# A nanobody on the helix, loop and strand of a monooxygenase

The surface this nanobody covers runs along a helix, around an acidic loop and onto a beta strand. The helix offers mostly nonpolar patches, while the loop and strand expose backbone groups for hydrogen bonding. The target is an antibiotic biosynthesis monooxygenase from Lentisphaerota, or possibly one domain of it.

Target sequence: MIYVLATSELNEGCKEKFLEIVKANVPKVLAEEGCIMYTPTVDFPSGLSAQKEVRANSVTFIEGWESMDHLMKHLQSAHMAEFRKNVNGMRKSSTMNVVTPA

Starting nanobody: DVQLVESGGGLVQPGGSLRLSCAASGFTVYDAHMSWFRQAPGKEREFIGAIIANDDSTYYADSEKGRFTISRDNSKNTLYLQMNSLRPEDTAVYYCAAKIPLPYNPYIVEYYWGQGTLVTVSS

Structure prediction before any mutation:
């Protein structure tokens, strides 16, 4: 079982269009072998002190995959290649944390 | 209990057509992301295409080049794969899969596999 937290920082003015493209891709990802969860999220203004910033141009994907092999197939899939093409130029930077239950 | 039962496989000549069925029980096919996969001997399982939950949208792997069509019949709770212009390289076990969204979070799915149906394309 693999969980992924992948955060993209978006260029100014790209968030709405980026999320439209993401939402069209979500069902394709959910249909992949080994996909358990695929959830695009935005920062919630929680008011908690441990949340240092509510990031206006960030999108965090919270993902669940049965194995690292399934995650690798996802990253190499045709619909992810198309997704990357459609969002080209919208992302300033990205980070990824790949984690497993302790 | 969720079950998926594929049928309609068999021997077909090159250039022929075949329709596979996947009868579902324990859930409503309209409410799930339904997919077809195949696995040729000695190869990894590959994605063919899917039909999206609560939507008639379909999408296909590029390798199919419009030869394959996915549909469902909600009155029979059944998923179909129409295969045309079959080639020897289409010889594989064909699997039906269901990704059933959770009631409280549709971005989390439970998934189920059928046992597969063999398609052989040969002269």
């Amino acid at each position: 079982m693999i969980y992924v937290l992948a955060t993209s920082e978006l260029n100014e003015g790209c968030k709405e269009k980026f999320l439209e493209i993401v939402k069209a891709n979500v069902p394709k990802v959910l249909a992949e072998e080994g996909c358990i969860m695929y959830t695009p999220t935005v920062d919630f203004p929680s008011g908690l002190s441990a949340q240092k910033e509510v990031r206006a141009n960030s999108v965090t994907f919270i993902e669940g995959w049965e194995s690292m092999d399934h995650l690798m197939k996802h990253l190499q899939s045709a619909h992810m290649a198309e997704f990357r093409k459609n969002v080209n130029g919208m992302r300033k930077s990205s980070t990824m944390n790949v984690v497993t239950p302790a | 209990d969720v079950q998926l039962v594929e049928s309609g496989g068999g021997l077909v000549q090159p250039g022929g057509s075949l329709r596979l069925s996947c009868a579902a029980s324990g859930f409503t096919v309209y409410d799930a992301h339904m997919s077809w996969f195949r696995q040729a001997p000695g190869k990894e399982r590959e994605f063919i295409g899917a039909i999206i939950a609560n939507d008639d949208s379909t999408y296909y792997a590029d390798s199919e080049k419009g030869r394959f069509t996915i549909s469902r019949d909600n009155s029979k709770n059944t998923l179909y794969l129409q295969m045309n212009s079959l080639r020897p390289e289409d010889t594989a076990v064909y699997y039906c899969a269901a990704k059933i969204p959770l009631p409280y979070n549709p971005y989390i799915v439970e998934y189920y596999w059928g046992q597969g149906t063999l398609v052989t394309v040969s002269s």

Positions count from 1 along these sequences, not by Kabat or IMGT. All structures here are predicted, and designs are ranked by a computational score, not by experiment.

At the start, the binder's His33, Ile52 and Tyr59 cover the target helix around Pro27 to Ala31. CDR3 reaches the loop and lies along the strand from target Ile36 to Pro40. The binder's framework adds salt bridges, from Glu44 to target Lys73 and from Arg45 to target Glu33.

A script chose the edits, each time working from the best design so far. In the close-ups, old side chains are gray, new ones orange and target residues blue.

## CDR3 at the acidic loop

Trial 1 changed CDR3's Pro106 to isoleucine and Tyr111 to histidine. The proline barely touched target Leu30, while the tyrosine packed on target Gly34, Ile36 and Glu66 and hydrogen-bonded to that glutamate. Isoleucine also just grazed Leu30, and histidine kept only the packing and hydrogen bond with Glu66. The design ranked better and took the lead. The contacts don't explain why, though removing a proline may let CDR3 settle differently.

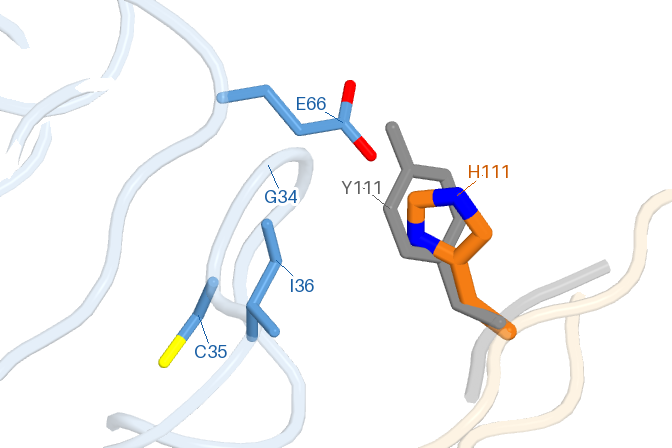
The Tyr111-to-histidine change, with target Gly34, Cys35, Ile36 and Glu66. Dashes in these pictures mark polar contacts in a single prediction; the text follows the consensus of the predictions, so the two can differ.

Trial 2 replaced the binder's Lys99 with histidine. The lysine had hydrogen-bonded to the backbone of target Leu30, Glu32 and Cys35. Histidine kept the bond to Glu32 and packed against Leu30 and Ala31. It ranked better and became the new best. A compact ring may suit the end of this helix because it can cover nonpolar surface while still offering a hydrogen bond.

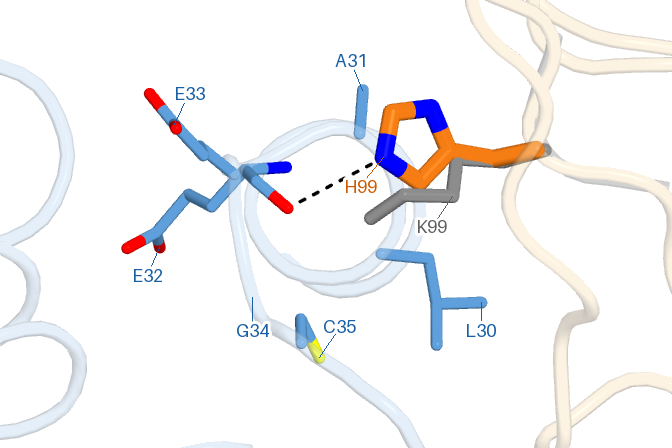
The Lys99-to-histidine change, with target Leu30 through Cys35.

Trial 3 returned the binder's His111 to tyrosine. In the current pose, histidine packed on target Gly34 and hydrogen-bonded to Glu66. Tyrosine did both and added packing on Ile36 and Glu66. The ranking was about the same, so the best stood. Either polar ring appears to serve here, which hints that position 106 contributed in trial 1, though it was never changed alone.

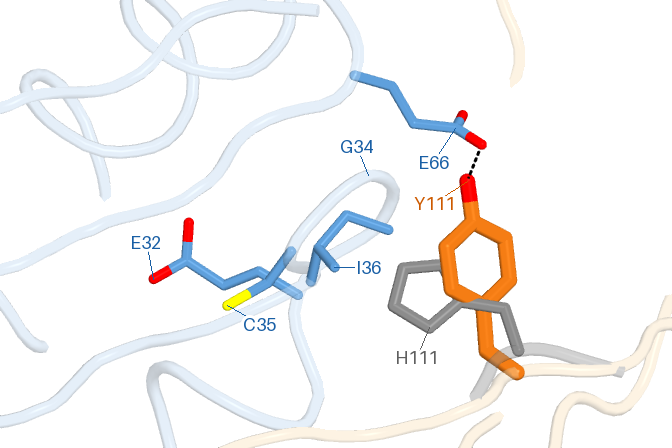
The His111-to-tyrosine change, with target Glu32, Gly34, Cys35, Ile36 and Glu66.

Trial 4 restored both Lys99 and Tyr111 in the binder, replacing the histidine on target Leu30, Ala31 and Glu32 and the one at Gly34 and Glu66. The prediction gave no confident pose, and the variant ranked far worse. Since tyrosine alone made little difference, losing His99 is the likelier cause. Yet the starting design had a pose with both residues, so the size of the drop is unexplained.

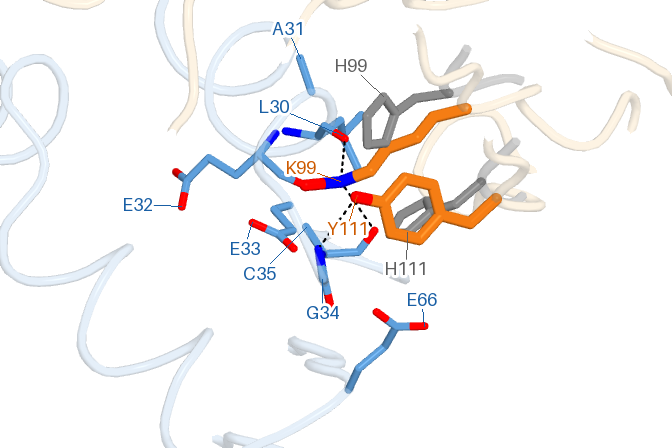
The His99-to-lysine and His111-to-tyrosine changes, with target Leu30 through Cys35 and Glu66.

## The helix face and its neighboring loop

Trial 5 changed His33 in CDR1 to methionine and Tyr59 in CDR2 to leucine. The histidine packed on target Pro27 and Leu30, and the tyrosine lay against target Lys28, hydrogen-bonding to its backbone. No confident pose emerged, and the design ranked far worse. Both replacements are hydrophobic but lack a flat ring and a polar tip. Either loss could matter, and this pair cannot separate them.

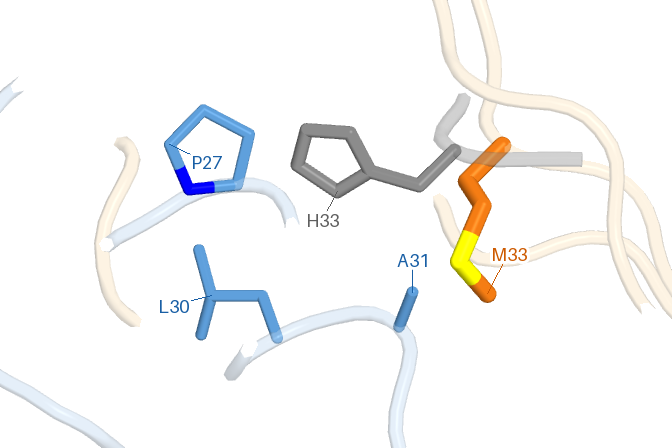
The His33-to-methionine change, with target Pro27, Leu30 and Ala31.

Trial 6 put glutamine in place of the binder's Tyr59, which rested on target Lys28, and tyrosine in place of His99, which sat at the helix end. This variant also lacked a confident pose and ranked far worse. Glutamine can hydrogen-bond but offers little packing surface, while tyrosine may be too long for the space at 99.

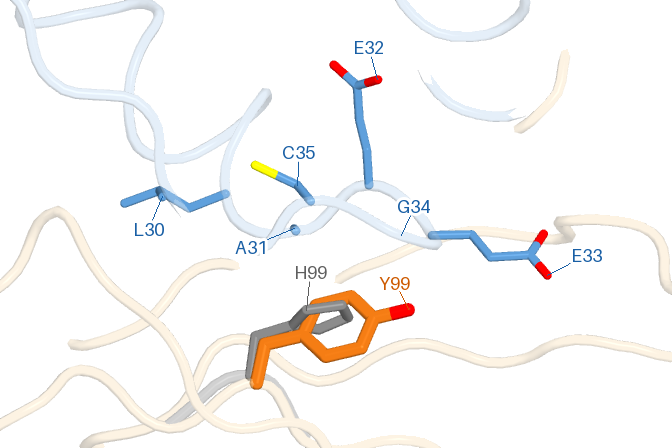
The His99-to-tyrosine change, with target Leu30 through Cys35.

Trial 7 changed only the binder's Tyr59, swapping the ring on target Lys28 for arginine. There was no confident pose, and it ranked far worse. Here the drop belongs to one position. Arginine probably suits it poorly because it removes the aromatic ring and brings a positive charge toward the target's lysine.

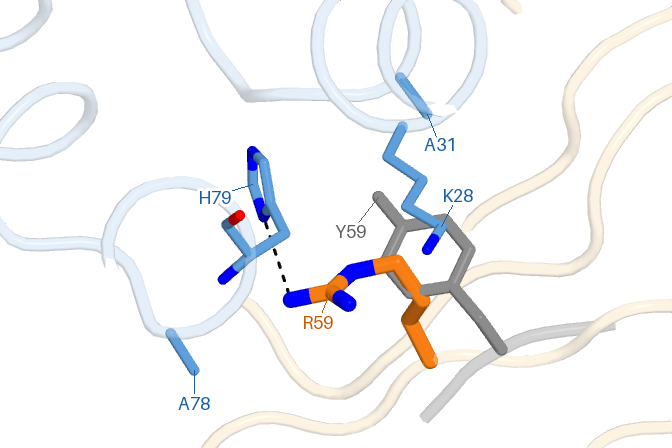
The Tyr59-to-arginine change, with target Lys28, Ala31, Ala78 and His79.

Trial 8 changed the binder's Tyr59, on target Lys28, to tryptophan, and His111, at target Gly34 and Glu66, to glutamate. Tryptophan lost the backbone hydrogen bond but packed on both Lys28 and Ala31. Glutamate packed on Glu33 and hydrogen-bonded to the backbone of Gly34, while sitting close to the like charge of Glu66.

The design ranked far better and became the new best. A broader ring may cover the helix more fully, and the new backbone bond may offset the charge repulsion. Neither edit was tested alone, so neither can claim the credit.

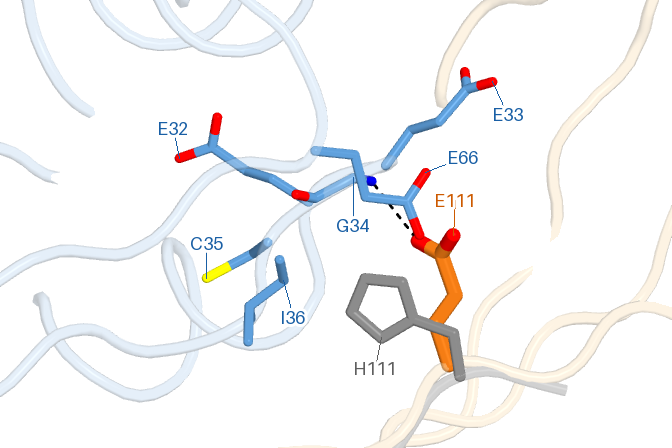
The His111-to-glutamate change, with target Glu32 through Ile36 and Glu66.

Trial 9 replaced the binder's His33, packed on target Pro27 and Leu30, with threonine. The new residue lost those contacts and barely touched Ala31. It ranked far worse. Threonine is probably too short to reach the patch that the histidine ring covered.

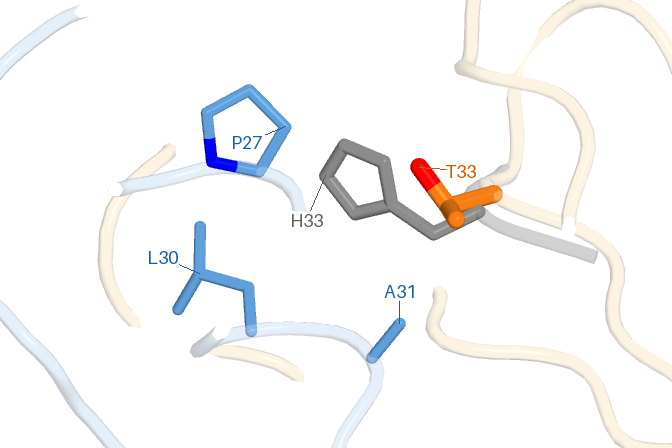
The His33-to-threonine change, with target Pro27, Leu30 and Ala31.

Trial 10 placed tyrosine at binder positions 33 and 59, replacing the histidine on target Pro27 and Leu30 and the tryptophan on Lys28 and Ala31. The result had no confident pose and ranked far worse. Tyr59 had been compatible with earlier poses, so crowding at 33 is a reasonable suspicion, though giving up tryptophan may also have contributed.

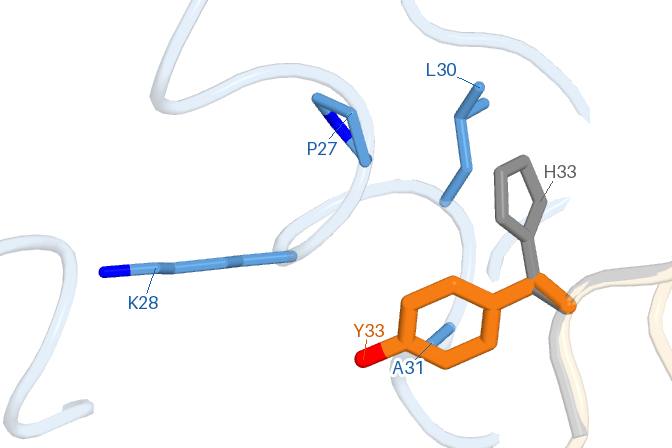
The His33-to-tyrosine variant laid onto the earlier design's pose, with target Pro27, Lys28, Leu30 and Ala31.

Trial 11 changed the binder's His99 to phenylalanine and Glu111 to leucine. The old residues hydrogen-bonded to the target backbone at Glu32 and Gly34, respectively. No confident pose was found, and the variant ranked far worse. Neither new side chain can make such a bond, so polar groups on the loop may have been left without partners.

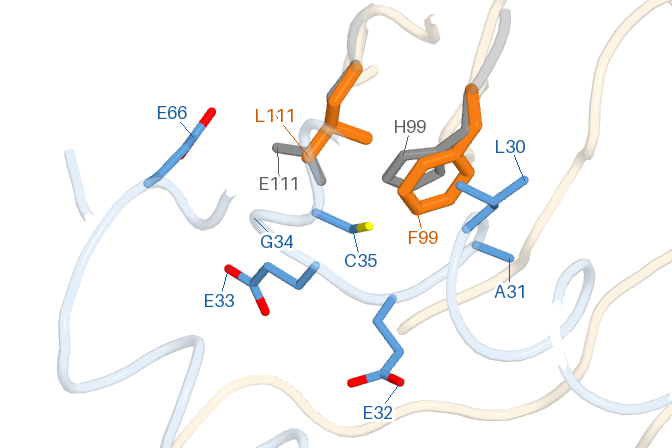
The His99-to-phenylalanine and Glu111-to-leucine variant laid onto the earlier design's pose, with target Leu30 through Cys35 and Glu66.

Trial 12 tried valine in place of the binder's His33, again removing the ring from target Pro27 and Leu30. Valine packed on Ala31 instead, and the design ranked far worse. Threonine and valine have similar shapes but different polarity, so their shared result suggests that reach and shape matter here.

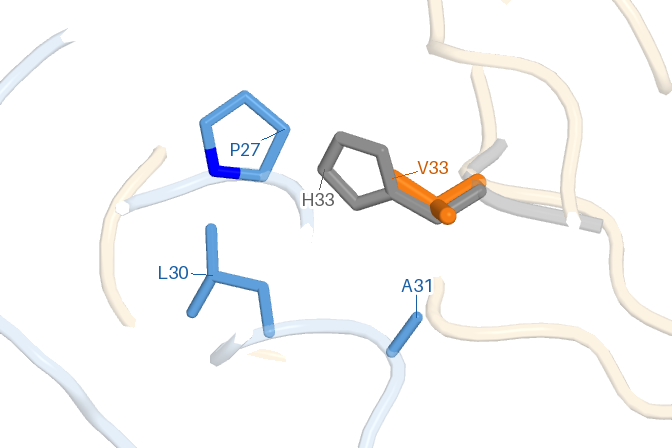
The His33-to-valine change, with target Pro27, Leu30 and Ala31.

## The strand edge and the adjoining loop and helix

Trial 13 changed CDR3's Tyr107 to phenylalanine and Val109 to leucine. The tyrosine packed on target Val26, Tyr38, Thr39 and Pro40, and the valine on Leu30 and Ile36. Their backbones also hydrogen-bonded to those of Tyr38 and Ile36, respectively. The variant gave no confident pose and ranked far worse. Valine's branched shape favors strand geometry, so leucine may disturb the pairing, although the missing tyrosine hydroxyl could matter too.

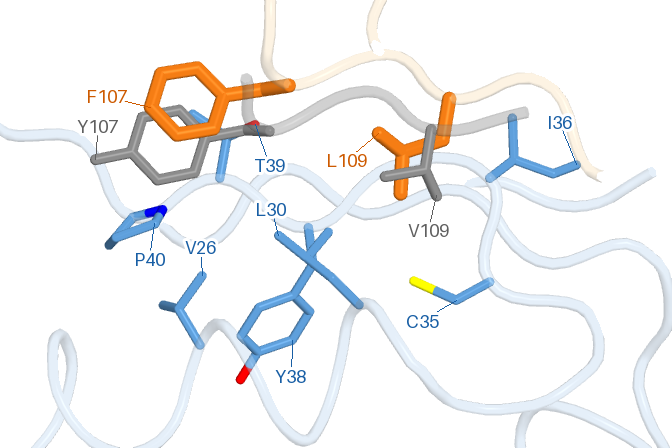
The Tyr107-to-phenylalanine and Val109-to-leucine changes, with target Val26, Leu30, Cys35, Ile36, Tyr38, Thr39 and Pro40.

Trial 14 put lysine at binder position 99 and tyrosine at 111. It removed the histidine packed on target Leu30 and Ala31 and the glutamate bonded to the Gly34 backbone. With no confident pose, it ranked far worse. This echoes trial 4 and suggests that Trp59 cannot compensate for the return of this pair.

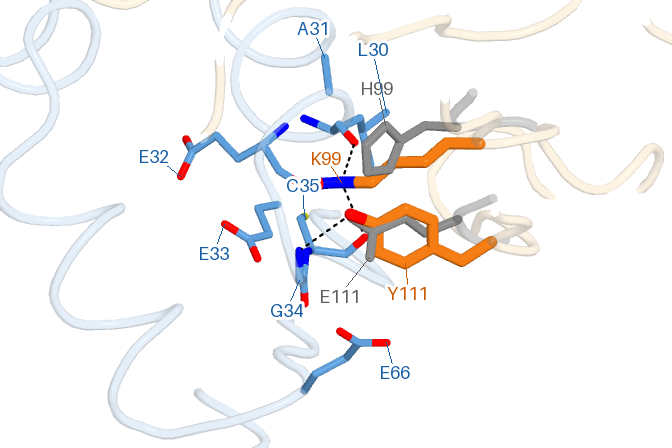
The His99-to-lysine and Glu111-to-tyrosine changes, with target Leu30 through Cys35 and Glu66.

Trial 15 replaced Ser35 in CDR1, which barely touched target Ala31, with tyrosine. The prediction yielded no confident pose, and the design ranked far worse. A light contact need not mean spare room: the large ring probably crowds the helix or the binder's own neighboring side chains.

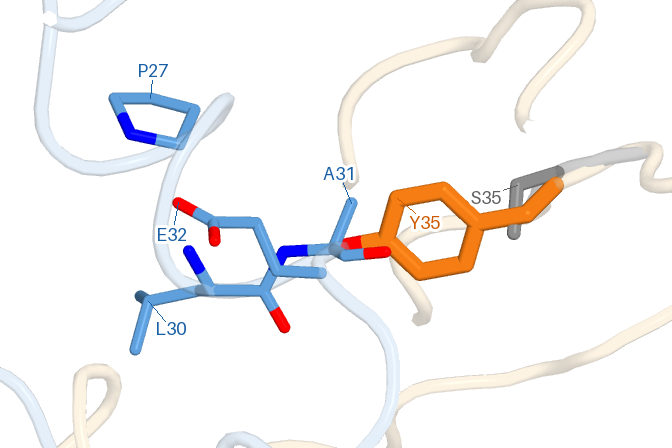
The Ser35-to-tyrosine variant laid onto the earlier design's pose, with target Pro27, Leu30, Ala31 and Glu32.

Trial 16 changed the binder's Ile108 and Val109 to phenylalanines. Isoleucine had packed on target Met37, and valine on Leu30 and Ile36. There was no confident pose, and the ranking was far worse. The added bulk may hold CDR3 too far from the strand for their backbones to pair, though either ring could be responsible.

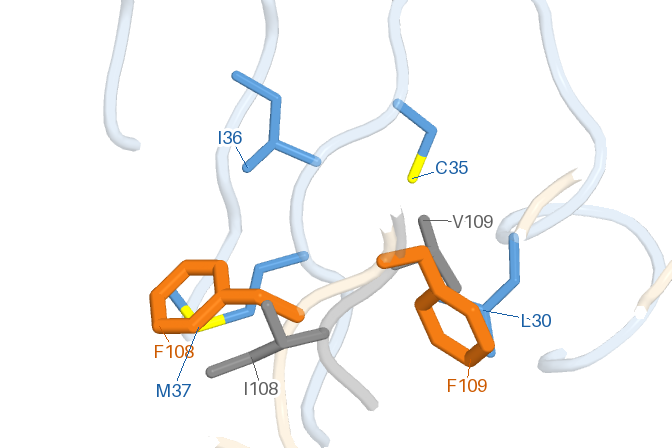
The Ile108-to-phenylalanine and Val109-to-phenylalanine variant laid onto the earlier design's pose, with target Leu30, Cys35, Ile36 and Met37.

Trial 17 changed the binder's Val109, paired with target Ile36, to leucine, and Glu111, beside target Glu33, Gly34 and Glu66, to arginine. Although a positive charge might complement those glutamates, no confident pose emerged and the design ranked far worse. Leu109 also appeared in trial 13, making it a suspect, so this says little about arginine alone.

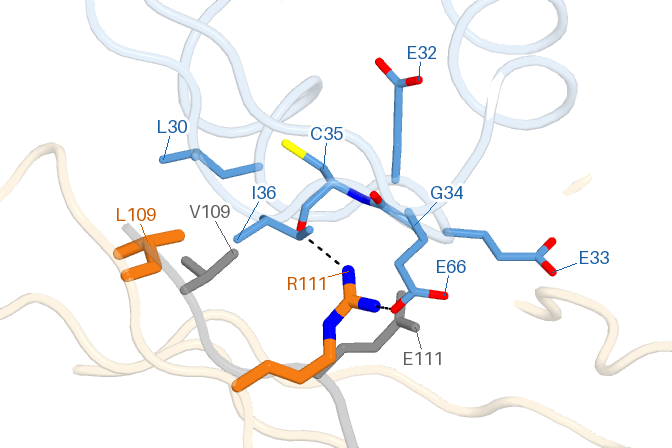
The Val109-to-leucine and Glu111-to-arginine changes, with target Leu30, Glu32 through Ile36 and Glu66.

## The whole interface

The overall best is the design from trial 8, which ranked far better than the start and has a confidently predicted interface. It differs from the starting nanobody by Trp59, His99, Ile106 and Glu111.

Final nanobody: DVQLVESGGGLVQPGGSLRLSCAASGFTVYDAHMSWFRQAPGKEREFIGAIIANDDSTWYADSEKGRFTISRDNSKNTLYLQMNSLRPEDTAVYYCAAHIPLPYNIYIVEEYWGQGTLVTVSS

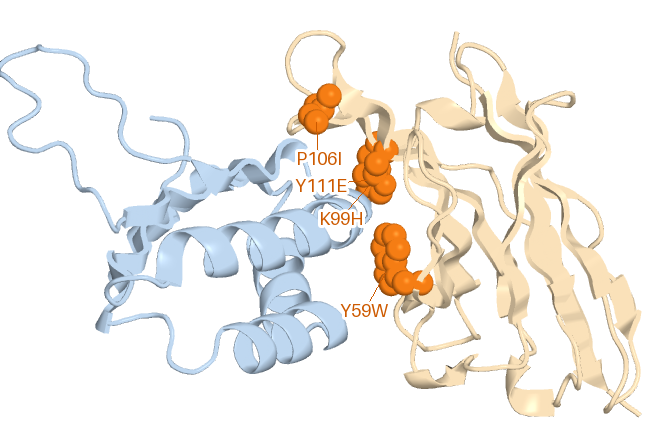
The final complex, with the target in pale blue, the binder in pale orange and side chains that differ from the start as orange spheres.

On the target helix, the predictions favor rings of particular sizes. The binder's His33 covers target Pro27 and Leu30, and its Trp59 lies across Lys28 and Ala31. Short branched residues at 33 and arginine at 59 ranked far worse even as single edits, as did a bulky tyrosine in place of Ser35.

At the acidic loop, they favor polar side chains that can reach the target backbone. Binder His99 has the clearest support, combining packing with a hydrogen bond. Position 111 accommodated tyrosine, histidine and glutamate, so charge alone is a poor guide there.

Along the strand, they favor keeping the binder's Tyr107, Ile108 and Val109, which combine nonpolar packing with backbone pairing. Every variant that enlarged 109 ranked far worse, though always alongside another edit. The binder's Ile52 on target Pro27, its Phe37 and Trp113 on target Glu33, and the framework salt bridges persisted but were never varied. The safest course in these predictions is to preserve the loop's hydrogen-bond partners and avoid extra bulk at binder positions 35, 99 and 109.